Substitutions in a minibinder against a Ruegeria c-type cytochrome

Target, a c-type cytochrome from an unclassified Ruegeria: MKHKTLLSAAVICAIGGLALADSHSEGEFAKQIKARQAQMTIYSYNLGILGGMAKGEAEYDSEAAALAANNLAVATTIWMPSTWPQGSDNAATKGTRALPAIWEKFEDVGAKSQNLATAVAKLQESAGTDLDSLKAAIGPVGEACGACHKPYRAEK

Starting binder, 87 residues in three helices: SSEEIFEKFQKKAAEAFADFLEEVKKNKDKIDPEDVIEEFEKFHREGDDEFKEEVDDDEAWDYLMFSSIYISLQSKLMKALKKALKS

The site lay across two helical stretches of the target, Met40 to Lys55 and Asp132 to Lys150, with Glu57, Arg97, Arg153, Glu155 and Lys156 in nearby loops. All structures and binding effects here were computed, so they are plausible guesses rather than measurements. Each design was compared with its parent, the best design up to that point. The first parent, the starting binder, could not be placed reliably on the target.

With E59D/W61F/S68A in place, the binder was predicted to bind more loosely. These substitutions shortened an acidic loop residue and two side chains of the third helix. Neither design had a reliable pose, so contacts could not explain the loss, and the parent was kept.

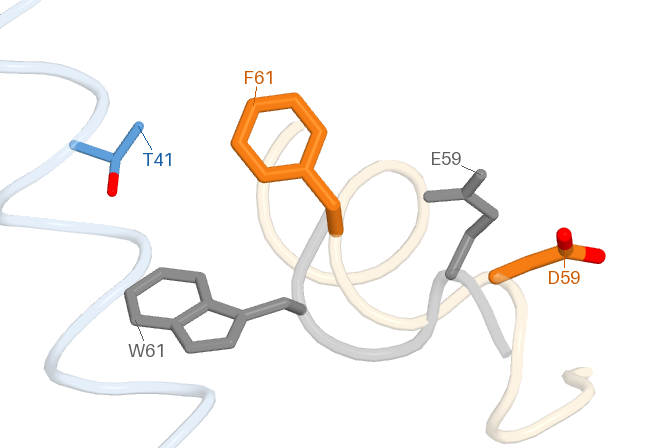
W61F and E59D near target Thr41, with old side chains in gray, new ones in orange and target residues in blue. In every panel, a dashed line is a polar contact in that particular model; some don't hold up in repeat predictions, and the text doesn't count them.

For E59H/M65V, predicted binding worsened. The binder gave up a negative charge in the loop and traded a flexible methionine for valine, which suits helices less well. Its position on the target remained uncertain, and the pair was dropped.

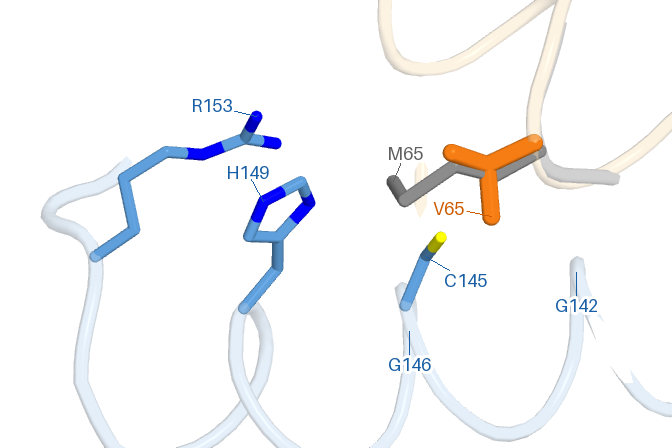
M65V with target Gly142, Cys145, Gly146, His149 and Arg153.

According to the prediction, D56W/Y63E bound worse than the parent. A large aromatic entered the binder's loop and an acid replaced a ring on its third helix. Again there was no dependable interface to interpret, and the starting binder stayed the parent.

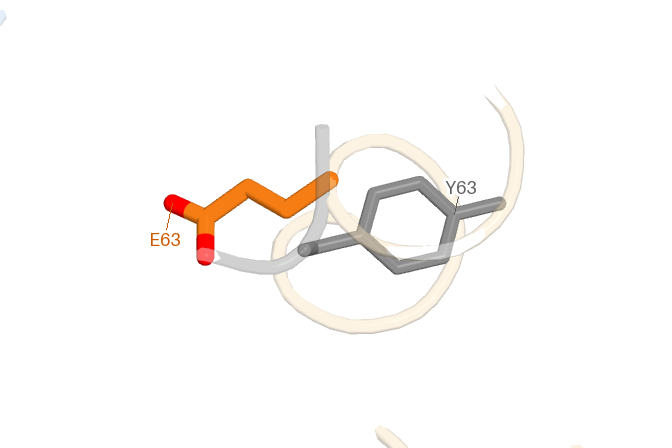
Y63E, with no target residue close enough to draw.

Once E38K/F43M/E59D was introduced, the binder was predicted to bind more tightly. A credible pose appeared, in which binder Asp59 formed a salt bridge with target Lys156. Lys38 and Met43, on the binder's second helix, made no consistent contact. The charge pairing plausibly helped, but E59D had also been part of an earlier loss and could not take the credit alone. This design became the parent.

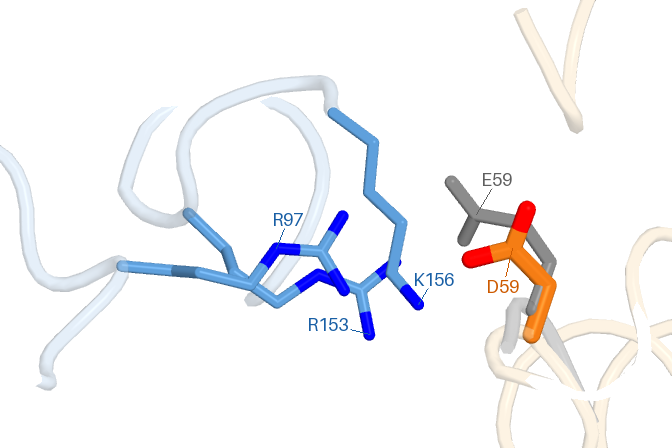
E59D with target Arg97, Arg153 and Lys156.

For E3A/I69L/S72A, computed binding worsened sharply. In the parent, binder Glu3 paired with target Lys150, binder Ile69 rested on target Gly142 and Glu143, and binder Ser72 hydrogen-bonded to the target backbone at Lys135, Ala136 and Gly139. Alanine offers neither a charge nor a hydroxyl, which may be why the pose became uncertain. The design was discarded.

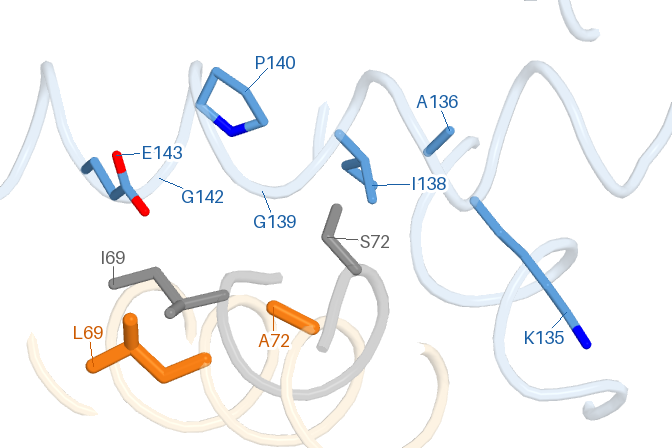
S72A and I69L with target Lys135, Ala136, Gly139, Gly142 and Glu143.

The prediction had W61M/L64Y binding worse than the parent. Binder Trp61 had spanned both target stretches, touching Tyr43, Ser44, Leu47, Cys145 and His149, while binder Leu64 lay against target Ser44, Leu47 and Gly48. The variant had no reliable placement, perhaps because methionine could not replace a broad, rigid ring. Neither change was kept.

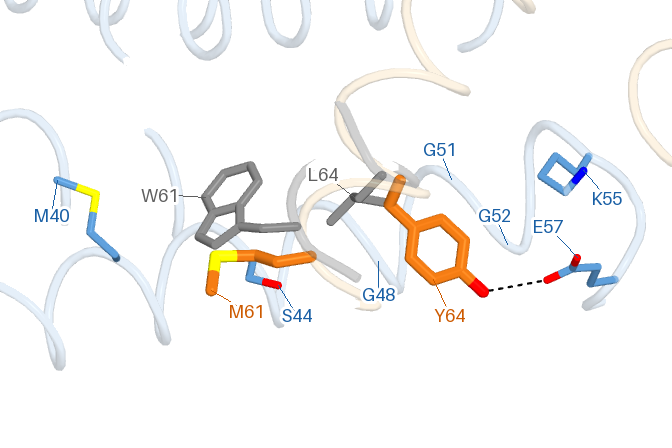
W61M and L64Y with target Met40, Ser44, Gly48, Gly51 and Lys55.

With K42A/A60P/W61F, the modelled binder held the target more tightly. The pose shifted, and binder Phe61 retained target Ser44, Cys145 and His149 but not Tyr43 or Leu47. Binder Ser1 and Met65 lost touch with target Glu155 and His149, respectively. Binder Ala42 and Pro60 stayed clear of the target, though proline can favor the start of a helix. A better-seated ring or a steadier third helix could explain the gain, and all three were carried forward.

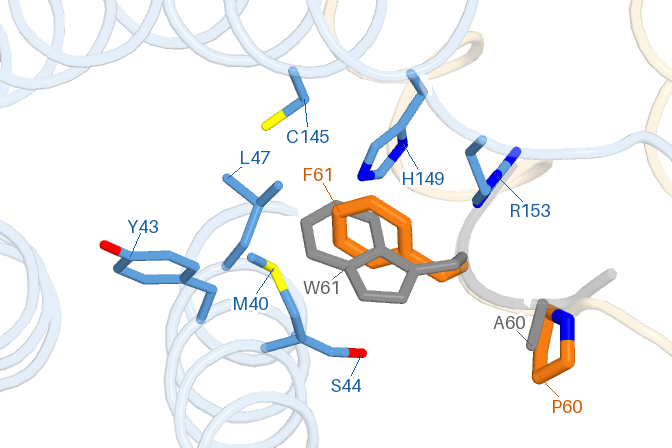
W61F and A60P with target Tyr43, Ser44, Leu47, Cys145 and His149.

For Q10K/V55F, predicted binding improved. Neither position, on the binder's first and second helices, had a consistent target contact before or after. The pose moved again, but the contacts did not explain the gain. This design became the parent.

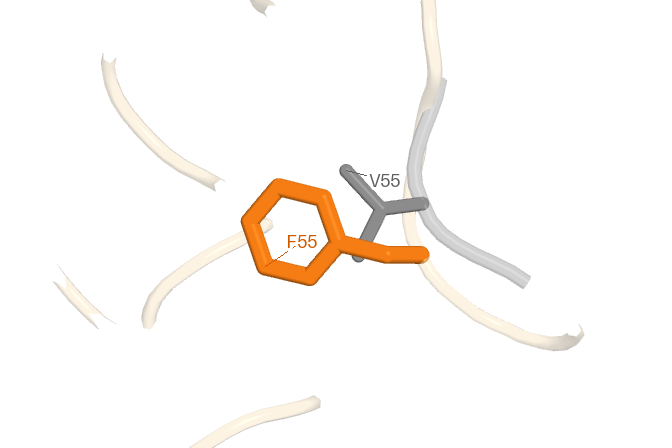
V55F, with no target residue close enough to draw.

According to the prediction, E3D/M65L/I69Q bound far worse than the parent. Binder Met65 had lain over target Gly142, Cys145 and Gly146, with binder Ile69 alongside. Glycines leave a shallow surface that a branched leucine or polar glutamine may cover poorly, and the shorter binder Asp3 may have struggled to reach target Lys150. No trustworthy pose remained, and the parent stood.

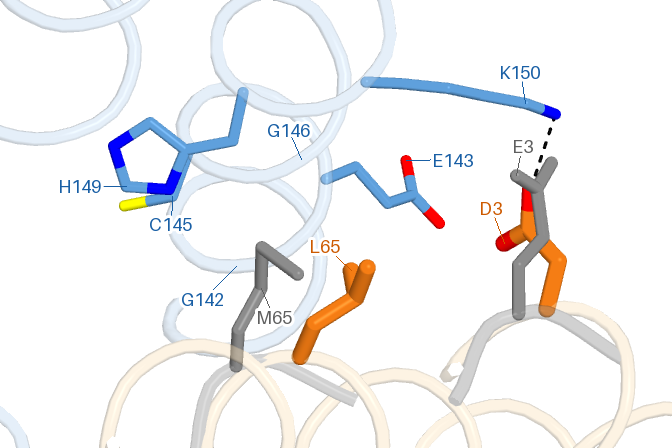
M65L and E3D with target Gly142, Cys145, Gly146 and Lys150.

Once F61L/M65N/I71S was made, the binder was expected to bind much more loosely. The ring at 61 was gone and two nonpolar contacts turned polar, including binder Ile71, which had nestled among target Ala54, Lys55, Lys135 and Ile138. Stripping so much hydrophobic surface from the third helix probably accounted for the uncertain pose. The set was dropped.

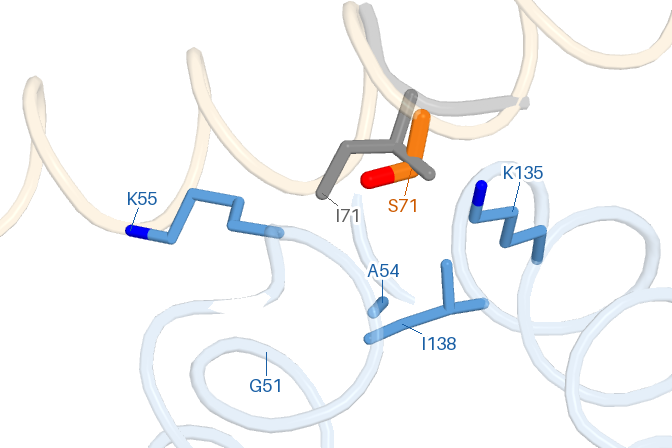
I71S with target Gly51, Ala54, Lys55, Lys135 and Ile138.

For S68D/K79P, predicted binding fell steeply. Binder Ser68 had sat against target Ile138, where a charge would be costly to bury. Binder Lys79 had only grazed target Ala136, but proline there could kink the third helix. Either might explain why the binder could no longer be placed, and neither was kept.

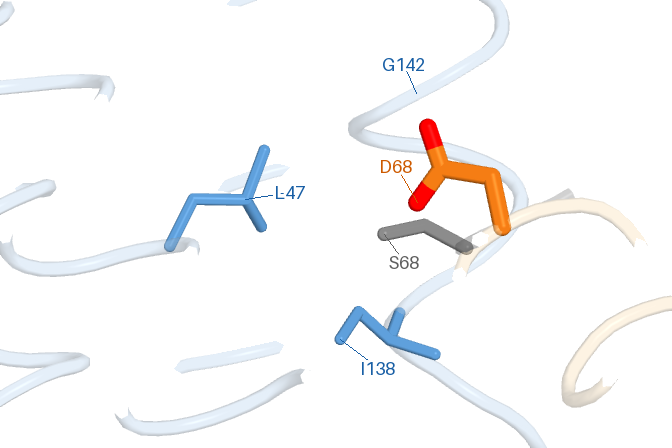
S68D with target Leu47, Ile138 and Gly142.

The prediction put F61L/Y63D/L64H far below the parent in binding. Binder Leu61 kept target Ser44 and His149 but lost Cys145, and binder Asp63 gave up a faint contact with target Lys55. Binder His64 met the same target residues as leucine had, bringing a more polar group against Leu47. The salt bridge from binder Glu3 to target Lys150 also disappeared. Poorer nonpolar packing was a likely contributor, and the parent was retained.

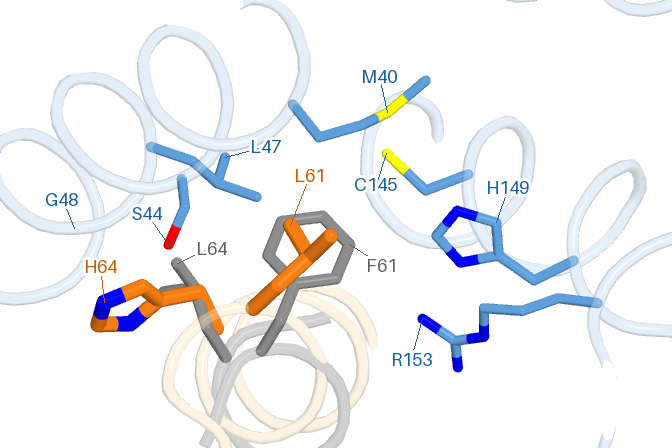
F61L and L64H with target Ser44, Leu47, Gly48, Cys145 and His149.

With H44N/L77Q in place, the binder was predicted to bind more tightly. Neither position engaged the target steadily in either design. Elsewhere, binder Glu3 left target Lys150 and approached the like-charged Glu155, and binder Asp59 lost a salt bridge to target Arg153. These changes did not account for the improvement. Both substitutions were carried forward.

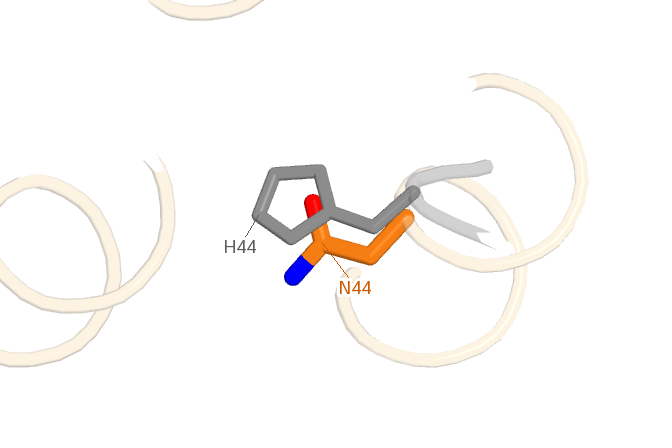
H44N, with no target residue close enough to draw.

For D58E/L64Y/S67E, computed binding improved. Binder Tyr64 lay on target Leu47 and Gly48, leaving Ser44; a flat ring may suit the backbone exposed at a glycine. Binder Glu67 rested against target Lys55, which serine had only brushed, though it also neared the acidic target Glu57. Binder Asp48 gained a salt bridge to that lysine, binder Glu3 returned to target Lys150, and binder Glu58 made no lasting contact. L64Y had earlier lost alongside W61M, so its separate worth remained unclear. This design became the parent.

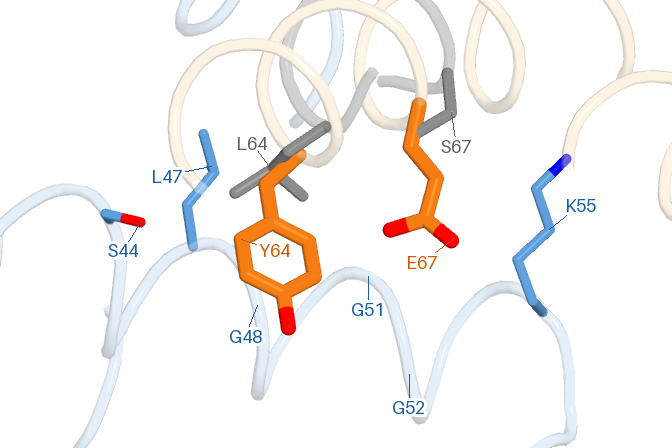
L64Y and S67E with target Ser44, Leu47, Gly48 and Lys55.

According to the prediction, D48V/I69V/S72A bound far worse than the parent. Binder Val48 still touched target Lys55 but could not pair with its charge, while binder Val69 kept isoleucine's partners. Binder Ala72 lost the hydrogen bonds to the target backbone, and the backbone bond between binder Ser68 and target Gly139 went too. New bonds from binder Tyr63 and Glu67 to target Lys55 apparently did not compensate, and the design was discarded.

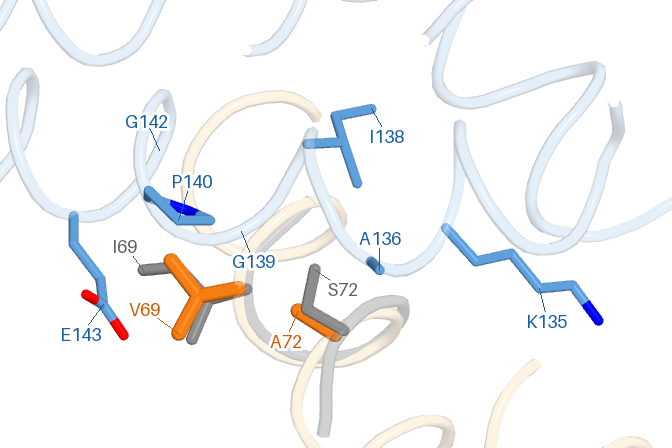
S72A and I69V with target Lys135, Ala136, Gly139, Gly142 and Glu143.

Once D59A/I69R was introduced, the modelled binder held the target much more loosely. Binder Ala59 forfeited salt bridges to target Arg97 and Lys156. Binder Arg69 gained one with target Glu143, but binder Ser68 lost its bond to target Gly139, and binder Ser72 those to target Lys135 and Ala136. The long arginine may have disturbed the close fit of the helices. The parent stood.

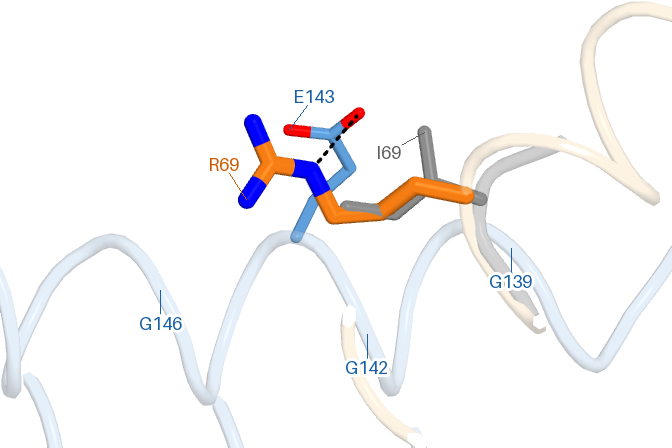
I69R with target Gly139, Gly142, Glu143 and Gly146.

For D59E/F61I/S75R, predicted binding worsened. Binder Glu59 kept the salt bridge to target Arg97 but not to Lys156, and binder Ile61 lost target Met40, Cys145 and His149. Binder Arg75, where serine had touched target Lys135, added a salt bridge and a hydrogen bond with target Asp132, although binder Ser72 lost its bond to target Ala136. The losses seemed to outweigh the added polar contacts, and the set was dropped.

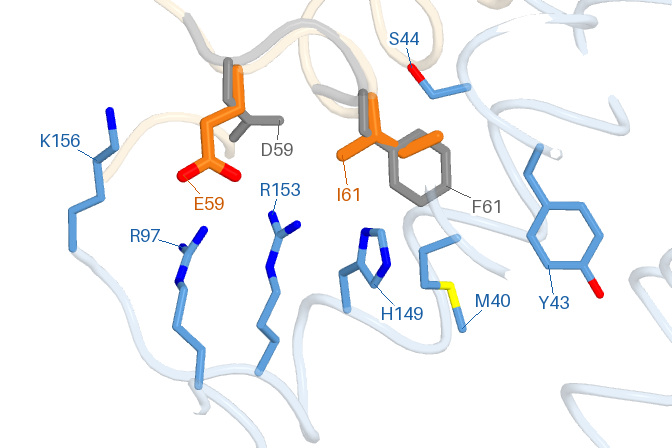
F61I and D59E with target Met40, Tyr43, Ser44, Arg97, His149 and Lys156.

The prediction had E3R/S68F binding far worse than the parent. Binder Arg3 put a positive charge beside target Lys150. Binder Phe68 reached target Leu47 and Gly51 as well as Ile138, but lost the backbone bond to Gly139, suggesting that its bulk wedged the helices apart. Salt bridges from binder Asp48 and Lys52 to target Lys55 and Glu57 disappeared, though others formed. Neither substitution was kept.

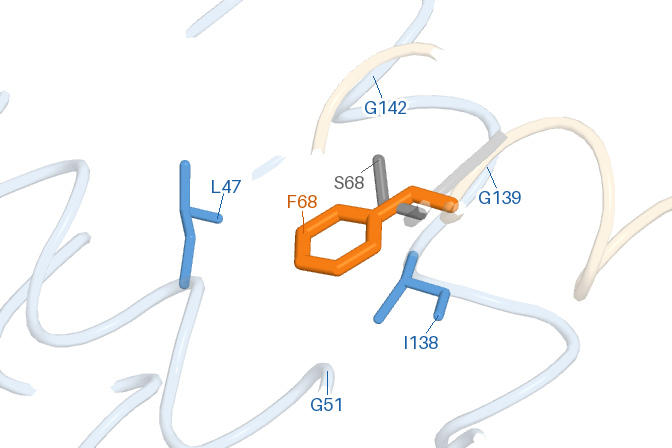
S68F with target Leu47, Gly51, Ile138, Gly139 and Gly142.

The best design overall carried Q10K/E38K/K42A/F43M/H44N/V55F/D58E/E59D/A60P/W61F/L64Y/S67E/L77Q. It was predicted to bind far better than the start, with a confidently modelled interface.

Final binder: SSEEIFEKFKKKAAEAFADFLEEVKKNKDKIDPEDVIKEFEAMNREGDDEFKEEFDDEDPFDYYMFESIYISLQSKQMKALKKALKS

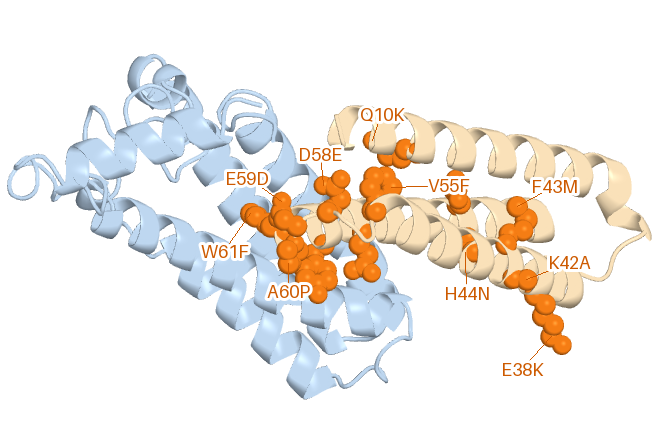
The final complex, with the target in pale blue, the binder in pale orange and side chains that differ from the start as orange spheres.

Against this target, the predictions favored a binder whose third helix lay close along a glycine-rich surface. That helix did best with phenylalanine at 61 spanning target Ser44, Cys145 and His149, tyrosine at 64 over target Leu47 and Gly48, and the nonpolar binder residues Met65, Ile69 and Ile71. Small serines at binder 68 and 72 appeared to let it approach near enough to hydrogen-bond to the target backbone around Gly139. At the rim, the favored charges complemented the target's: binder Asp48 and Glu67 by target Lys55, binder Asp59 by target Arg97 and Lys156, binder Asp62 by target Arg153, binder Glu3 by target Lys150, and binder Lys52 by target Glu57.

Because substitutions always came in groups, these preferences were inferences. The predictions disfavored designs that removed the binder's ring at 61 or hydroxyl at 72, put bulk or charge at 68, made 65, 69 or 71 polar, placed proline deep in the third helix, or took away the acids facing the target's lysines and arginines.